User: The target is elongation factor Tu from Amycolatopsis.

Target sequence: MSLFSRRPAETPSGPFRFRISEIYQIPTRGIVVTGTVTDGTVQVGANAVVQLPGGARQVVVTRIETARRKRQSAEAGAEAGLYLSGLSTDDIPTVPGGDGQQQANNALSGVEVTSA

Starting nanobody: QVQLVESGGGLVQPGGSLRLSCAASGFTFSNYAMNWVRQPPGKGLEWVSGIAADNVFKTYADSVEGRFTIIRDNDKKMVYLQMTSLKTEDTAVYYCAKDKGIIIPILGSVSAVDSEGQGTQVTVSS

Co-folded model of the target and the binder:
């Protein structure tokens, strides 16, 4: 009992907002959204919501990268990549490309990821 | 047509540094993620680093994280790879590669990139 008093960290629950710029698929790591934390602080393990065209999607932030390094958190104003579990490629709409090619990297531009 | 011209390779000792350059033309550079991939002697291509189209997000293979830095200049249509703390296992031909522009761009996979240039040789040897 008391040997378990250092409990595993709880799932971070602080409020945050993150605005998506681009989306990518990283083999072995999953889907990452790039953009900026606009409010609060996002932490690894956070439950979050993405406002997809088909409706809100529950996701978990599994990894955060800022300034080319893996991080445990990102604060408001930070440019970051958030790795999200709970998305699949089927959730992501296609858009026309600027040079006649389809470019899905901006399919969720302006979409928010917010704390659950 | 897409052209990617790599330069800056050479012979260095372990622990040394090099900066690779890639000049891009023939496409709307700022719309595409860019990658460095490499081919060690007698082996297939392996991915090294990638940088998102918006110049914000950068990511690296675990084997080079903390030692290599990818940089892009969208105005000059250039990609760079600053390499430090080089090891003999970094010996390879290095290629700059444009993302293929598929439905979700795959950053970090050799299967999703075009290798359009001739590459630049990096040799790390004592």
């Amino acid at each position: 009992m008391s040997l378990f008093s250092r409990r595993p960290a709880e799932t971070p629950s602080g409020p945050f907002r993150f605005r998506i710029s681009e989306i990518y698929q990283i083999p072995t790591r999953g889907i990452v959204v790039t953009g900026t934390v606009t409010d609060g602080t996002v932490q690894v393990g956070a439950n979050a919501v993405v406002q997809l065209p088909g409706g809100a999607r529950q996701v978990v932030v599994t990894r955060i990268e800022t300034a080319r390094r893996k991080r445990q958190s990102a604060e408001a104003g930070a440019e970051a990549g958030l790795y999200l579990s709970g998305l699949s490629t089927d959730d992501i709409p296609t858009v026309p490309g600027g040079d006649g090619q389809q470019q899905a990297n901006n399919a969720l531009s302006g979409v928010e990821v917010t704390s659950a | 047509q897409v052209q990617l011209v790599e330069s800056g390779g050479g012979l260095v000792q372990p622990g040394g540094s090099l900066r690779l350059s890639c000049a891009a033309s023939g496409f709307t550079f700022s719309n595409y993620a860019m990658n460095w991939v490499r081919q060690p002697p007698g082996k297939g291509l392996e991915w090294v680093s990638g940088i998102a189209a918006d110049n914000v997000f950068k990511t690296y293979a675990d084997s080079v994280e903390g030692r290599f830095t990818i940089i892009r200049d969208n105005d000059k249509k250039m990609v760079y790879l600053q390499m430090t703390s080089l090891k003999t296992e970094d010996t390879a031909v290095y290629y700059c590669a444009k993302d293929k522009g598929i439905i979700i761009p795959i950053l970090g996979s050799v299967s999703a990139v075009d290798s359009e240039g001739q590459g630049t040789q990096v040799t790390v040897s004592s």

All structures and outcomes here come from comparing computed predictions, not from measurements.

The first trial is D54→S + K58→A + I103→K. Binder D54 touches target S21 and E22, K58 grazes the target, and I103 rests on target T94 and A104. What happens?

Expert: It is a predicted gain and becomes the running best. S54 hydrogen-bonds to target E22, while A58 and K103 make little contact. Removing a negative charge beside E22 probably helps, though no mutation is tested alone.

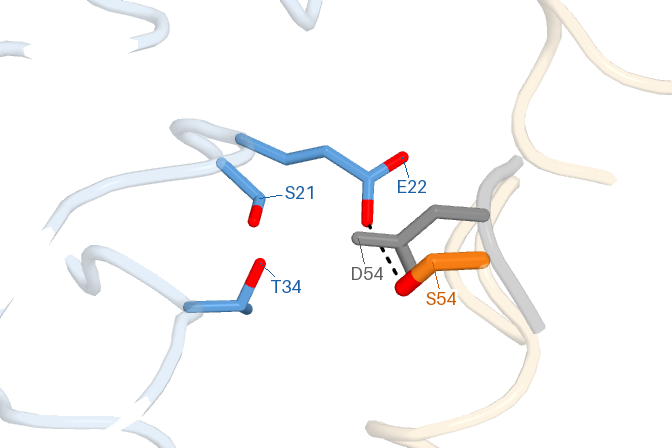
D54→S beside target S21, E22 and T34, with the old side chain gray, the new one orange and the target blue. In every panel, a dashed line is a polar contact in that particular model; the text follows the consensus of the predictions, so the two can differ.

User: What about I102→G + L107→I? I102 skims the surface, while L107 lies against target Y24 and I26 and pairs backbones with Q25.

Expert: This variant is expected to be a stronger binder and is carried forward. I107 keeps the same partners, G102 stays peripheral, and binder K103 gains a hydrogen bond to the target T89 backbone. The loop may settle more comfortably.

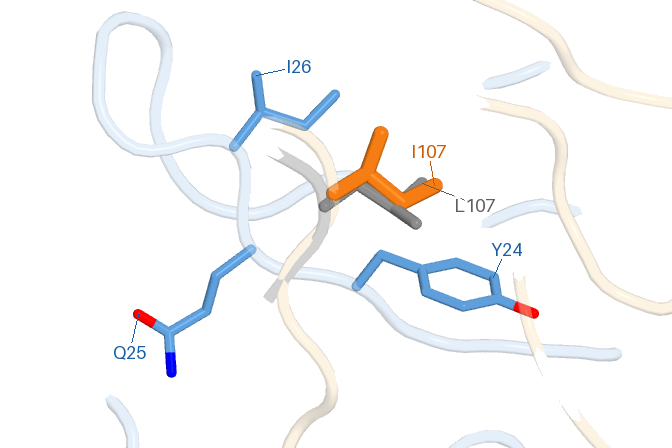
L107→I with target Y24, Q25 and I26.

User: And G102→N + K103→N + S109→D? Only K103 is well engaged, bonding to the backbone of target T89 and I92.

Expert: Predicted binding is about unchanged, so the running best stays. N103 bonds to target T94 and A104 instead, perhaps an even trade.

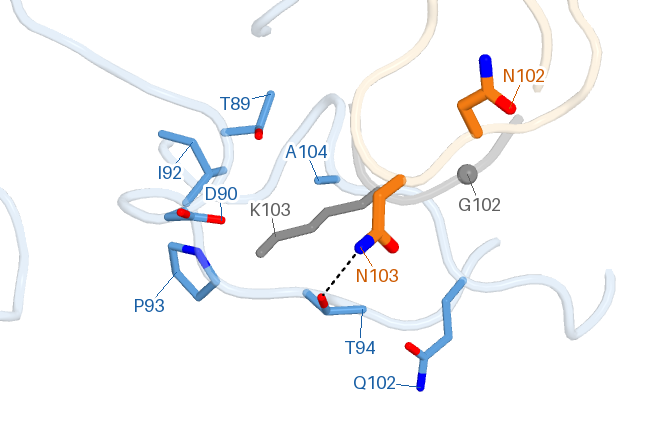
K103→N and G102→N near target T89, I92, T94 and A104.

User: How does N31→Y + A53→N + F57→N fare? N31 has no stable partner, the A53 backbone bonds to target Y24, and F57 covers target V32, T34, E65, G81 and Y83.

Expert: It gives a predicted loss. Y31 reaches target G97 through D99, but N53 loses the Y24 bond and N57 contacts only target Y24 and T34. A small amide probably cannot replace the ring's broad nonpolar surface.

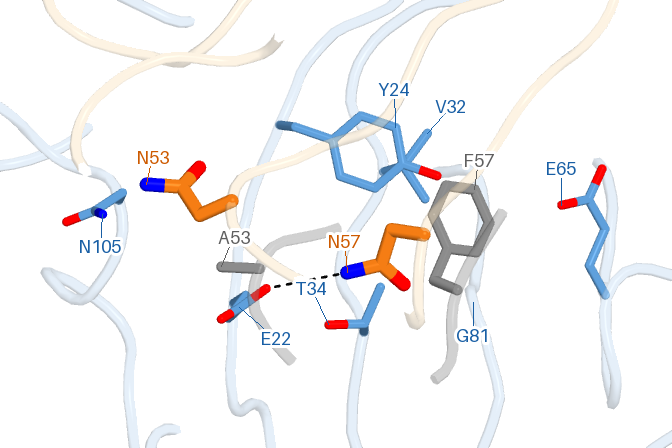
F57→N and A53→N with target Y24, V32, T34 and N105.

User: What of A52→G + V56→T + I106→T? A52 sits against target Y24, V56 grazes target E79, and I106 leans on target Q25 and P27.

Expert: The predicted gain is large, making this the running best. T56 hydrogen-bonds to target E22, and T106 to target Q25 while keeping its packing. G52 eases off target Y24, which binder F57 now contacts. Threonine plausibly suits both sites by adding a hydroxyl to a branched shape, but the three mutations share the credit.

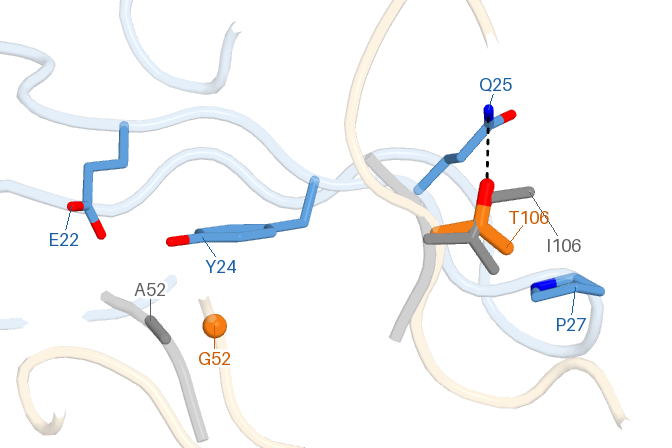
I106→T and A52→G with target E22, Y24, Q25 and P27.

User: Next is S54→K + T106→N. S54 now only brushes target E22, while T106 engages target Q25 and P27.

Expert: The result is expected to be a weaker binder. K54 forms no salt bridge with E22, and N106 loses both the Q25 hydrogen bond and the P27 contact. Polarity alone seems insufficient at 106.

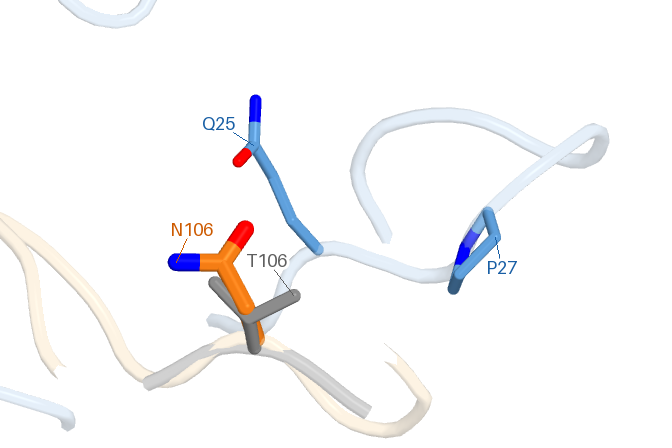
T106→N beside target Q25 and P27.

User: What does I51→L + I107→V do? I51 grazes target R68, and I107 spans target Y24 and I26.

Expert: It brings a large predicted loss. L51 remains marginal. V107 keeps I26 and the backbone pairing with target Q25 but no longer reaches Y24, suggesting that valine is too short.

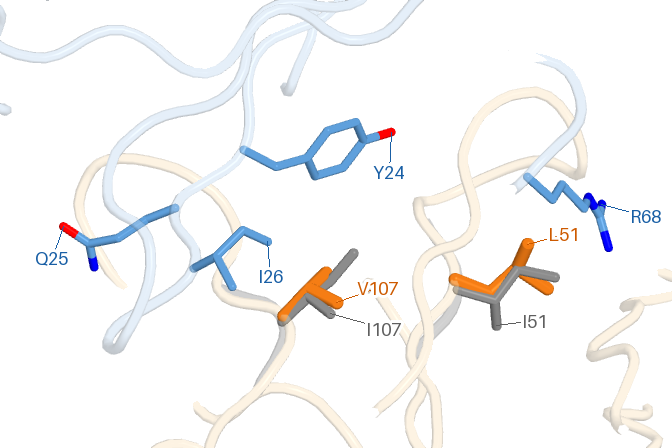
I107→V and I51→L with target Y24, Q25, I26 and R68.

User: And T59→Y + D99→L + G101→T? T59 hydrogen-bonds to target R29, E65 and Y83. Binder D99 bonds to target Q103, which G101 skims.

Expert: This is expected to be a much weaker binder. Y59 trades its hydrogen bonds for packing against target I26 and R29, and binder D62 loses its salt bridges to target R29 and R63. L99 holds Q103 through its backbone, and T101 adds little. The bulky ring may disrupt a polar network that threonine fits.

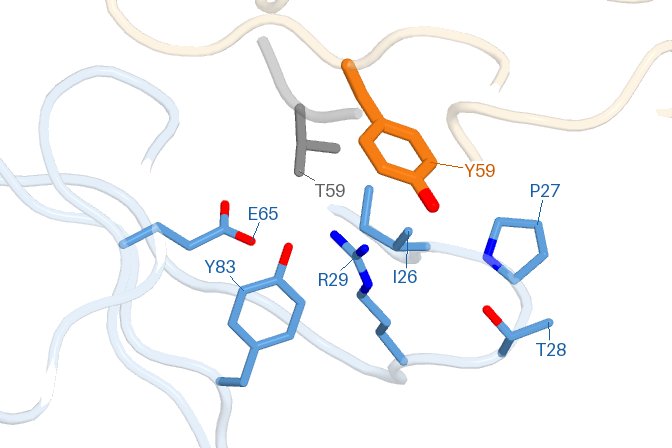
T59→Y among target I26, R29, E65 and Y83.

User: Consider G52→L + N55→D. G52 hardly meets target Y24, and the N55 backbone bonds to target R68.

Expert: A predicted loss follows, even though L52 contacts Y24 and D55 forms a salt bridge with R68. Binder F57 shifts off target I26 and V32, and binder Y60 loses its hydrogen bond to R68. The new contacts may displace better ones.

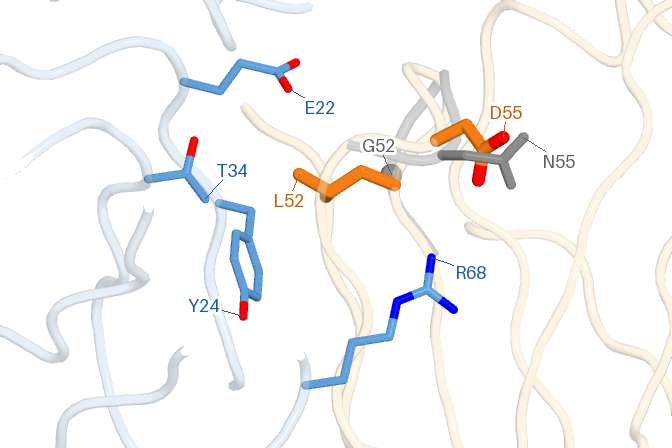
G52→L and N55→D with target E22, Y24, T34 and R68.

User: How about Y32→R + F57→V + G101→S? Y32 rests on target Q101 and Q103, F57 covers target Y24, I26, V32 and T34, and G101 is peripheral.

Expert: The predicted loss is large. V57 retains only V32 and T34, R32 and S101 scarcely engage, and binder T59 loses its bonds to target R29 and E65. Removing both aromatic rings probably costs too much packing.

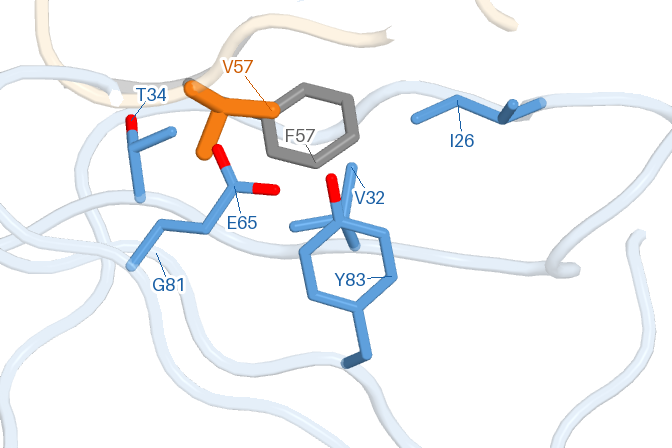
F57→V, with the old binder overlaid on the new pose, near target I26, V32 and T34.

User: What happens with G102→N + I107→T? G102 skims target Q102 and Q103, and I107 lies on target Y24 and I26.

Expert: A much weaker binder is expected. Like valine, T107 loses Y24, and the salt bridges from binder D62 also disappear. N102 stays marginal and appeared earlier in a neutral trial, so the shorter, more polar residue at 107 is the likelier cause.

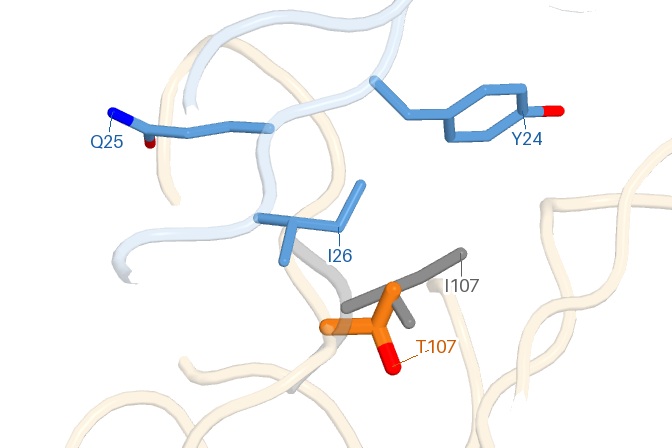
I107→T with target Y24, Q25 and I26.

User: And D99→F + I104→V? Binder D99 bonds to target Q103, and I104 nestles against target I23, Y24 and Q25.

Expert: That is a predicted loss. V104 keeps those partners and adds target T89 and I92, but F99 finds no lasting contact, and binder K103 loses its bond to T89. The missing hydrogen bonds may outweigh the added packing.

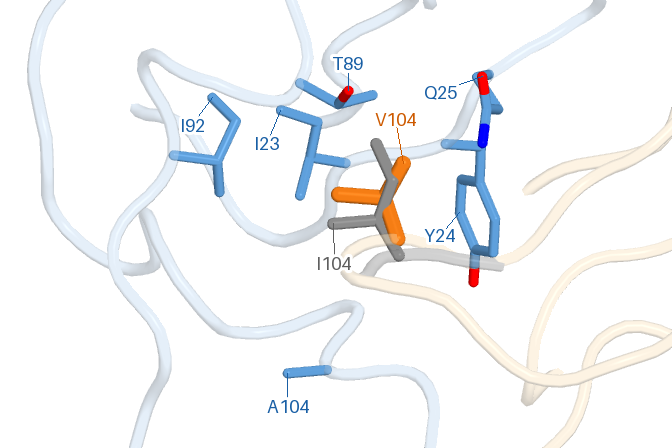
I104→V among target I23, Y24, Q25, T89 and I92.

User: Next comes F57→Y + A58→W + I104→L. F57 covers the patch around target V32, A58 touches target R68, and I104 contacts target I23 through Q25.

Expert: This variant is expected to be a far weaker binder. Y57 leaves target I26 and bonds to target E65 and Y83, while binder T59 loses its Y83 bond. L104 gains neighbors but loses target Y24, and W58 stays on R68. The new hydroxyl may compete with T59, though the contacts single out no cause.

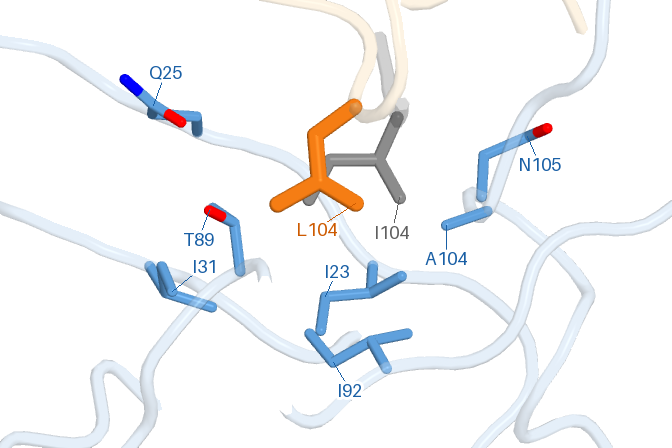
I104→L among target I23, Q25, I31, T89 and I92.

User: What about Y32→R + G52→R + P105→A? Y32 lies on target Q101 and Q103, G52 grazes target Y24, and P105 fits against target Y24, Q103 and N105.

Expert: Together they produce a large predicted loss. R52 forms a salt bridge with target E22, but binder F57 leaves target I26 and V32, as it does with L52. R32 loses Q103, and A105 keeps backbone bonds without proline's packing. Crowding at 52 and a looser loop could both contribute.

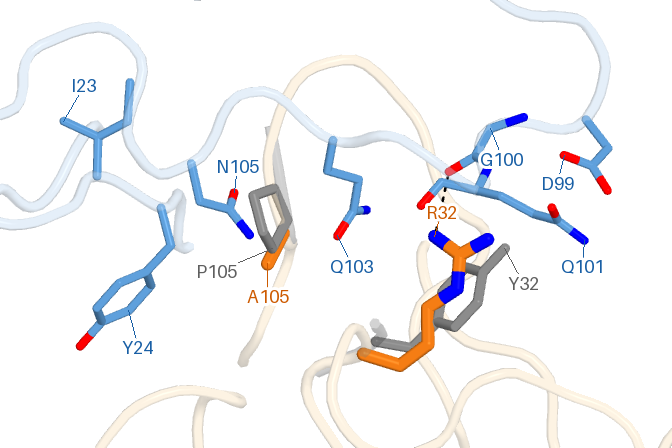
P105→A and Y32→R with target Y24, Q101, Q103 and N105.

User: And N55→G + G101→P + A112→S? The N55 backbone bonds to target R68, G101 brushes target Q103, and A112 has no consistent partner.

Expert: The outcome is a predicted loss. G55 gives up the R68 bond, while P101 and S112 add no firm contact. Altered backbone flexibility may be responsible.

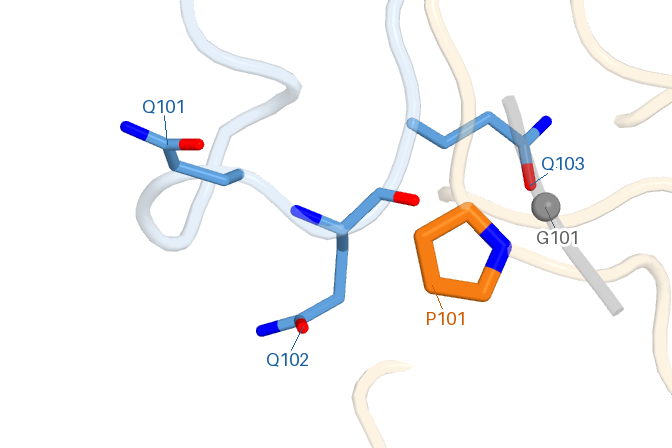
G101→P near target Q101, Q102 and Q103.

User: Which design is best overall?

Expert: It combines A52→G + D54→S + V56→T + K58→A + I102→G + I103→K + I106→T + L107→I and is expected to be a much stronger binder than the start, with a confidently predicted interface.

Its sequence: QVQLVESGGGLVQPGGSLRLSCAASGFTFSNYAMNWVRQPPGKGLEWVSGIGASNTFATYADSVEGRFTIIRDNDKKMVYLQMTSLKTEDTAVYYCAKDKGGKIPTIGSVSAVDSEGQGTQVTVSS

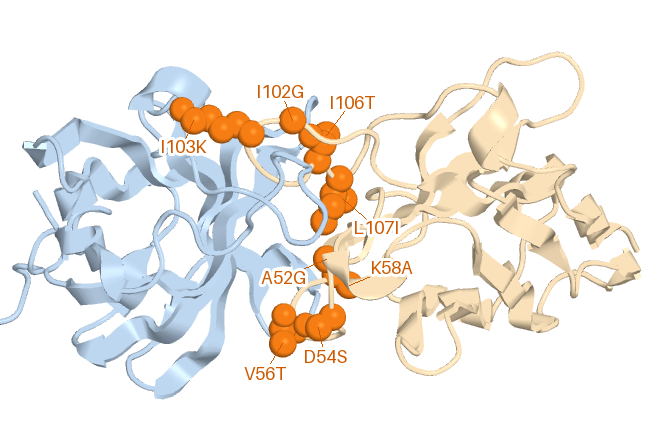
The final complex, with the target pale blue, the binder pale orange and side chains that differ from the start as orange spheres.

User: What does this target want from a binder?

Expert: The predictions favor a loop that pairs backbones with target Q25 and surrounds target Y24 with nonpolar side chains, here binder I104, P105 and I107, while T106 adds a hydrogen bond. They also favor phenylalanine at binder position 57, with glycine at 52 apparently leaving it room, and small neutral hydroxyl residues at 54 and 56 near target E22.

Around that core, binder T59 bonds to target R29, E65 and Y83, binder D62 and E65 pair with target arginines, and binder Y32 and D99 hold target Q103.

Because the mutations come in groups, each preference is an inference. The predictions argue against shortening 107, adding bulk at 52 or 59, replacing F57, or placing an acid at 54. A new salt bridge or extra packing is no guarantee of a predicted gain when existing contacts give way.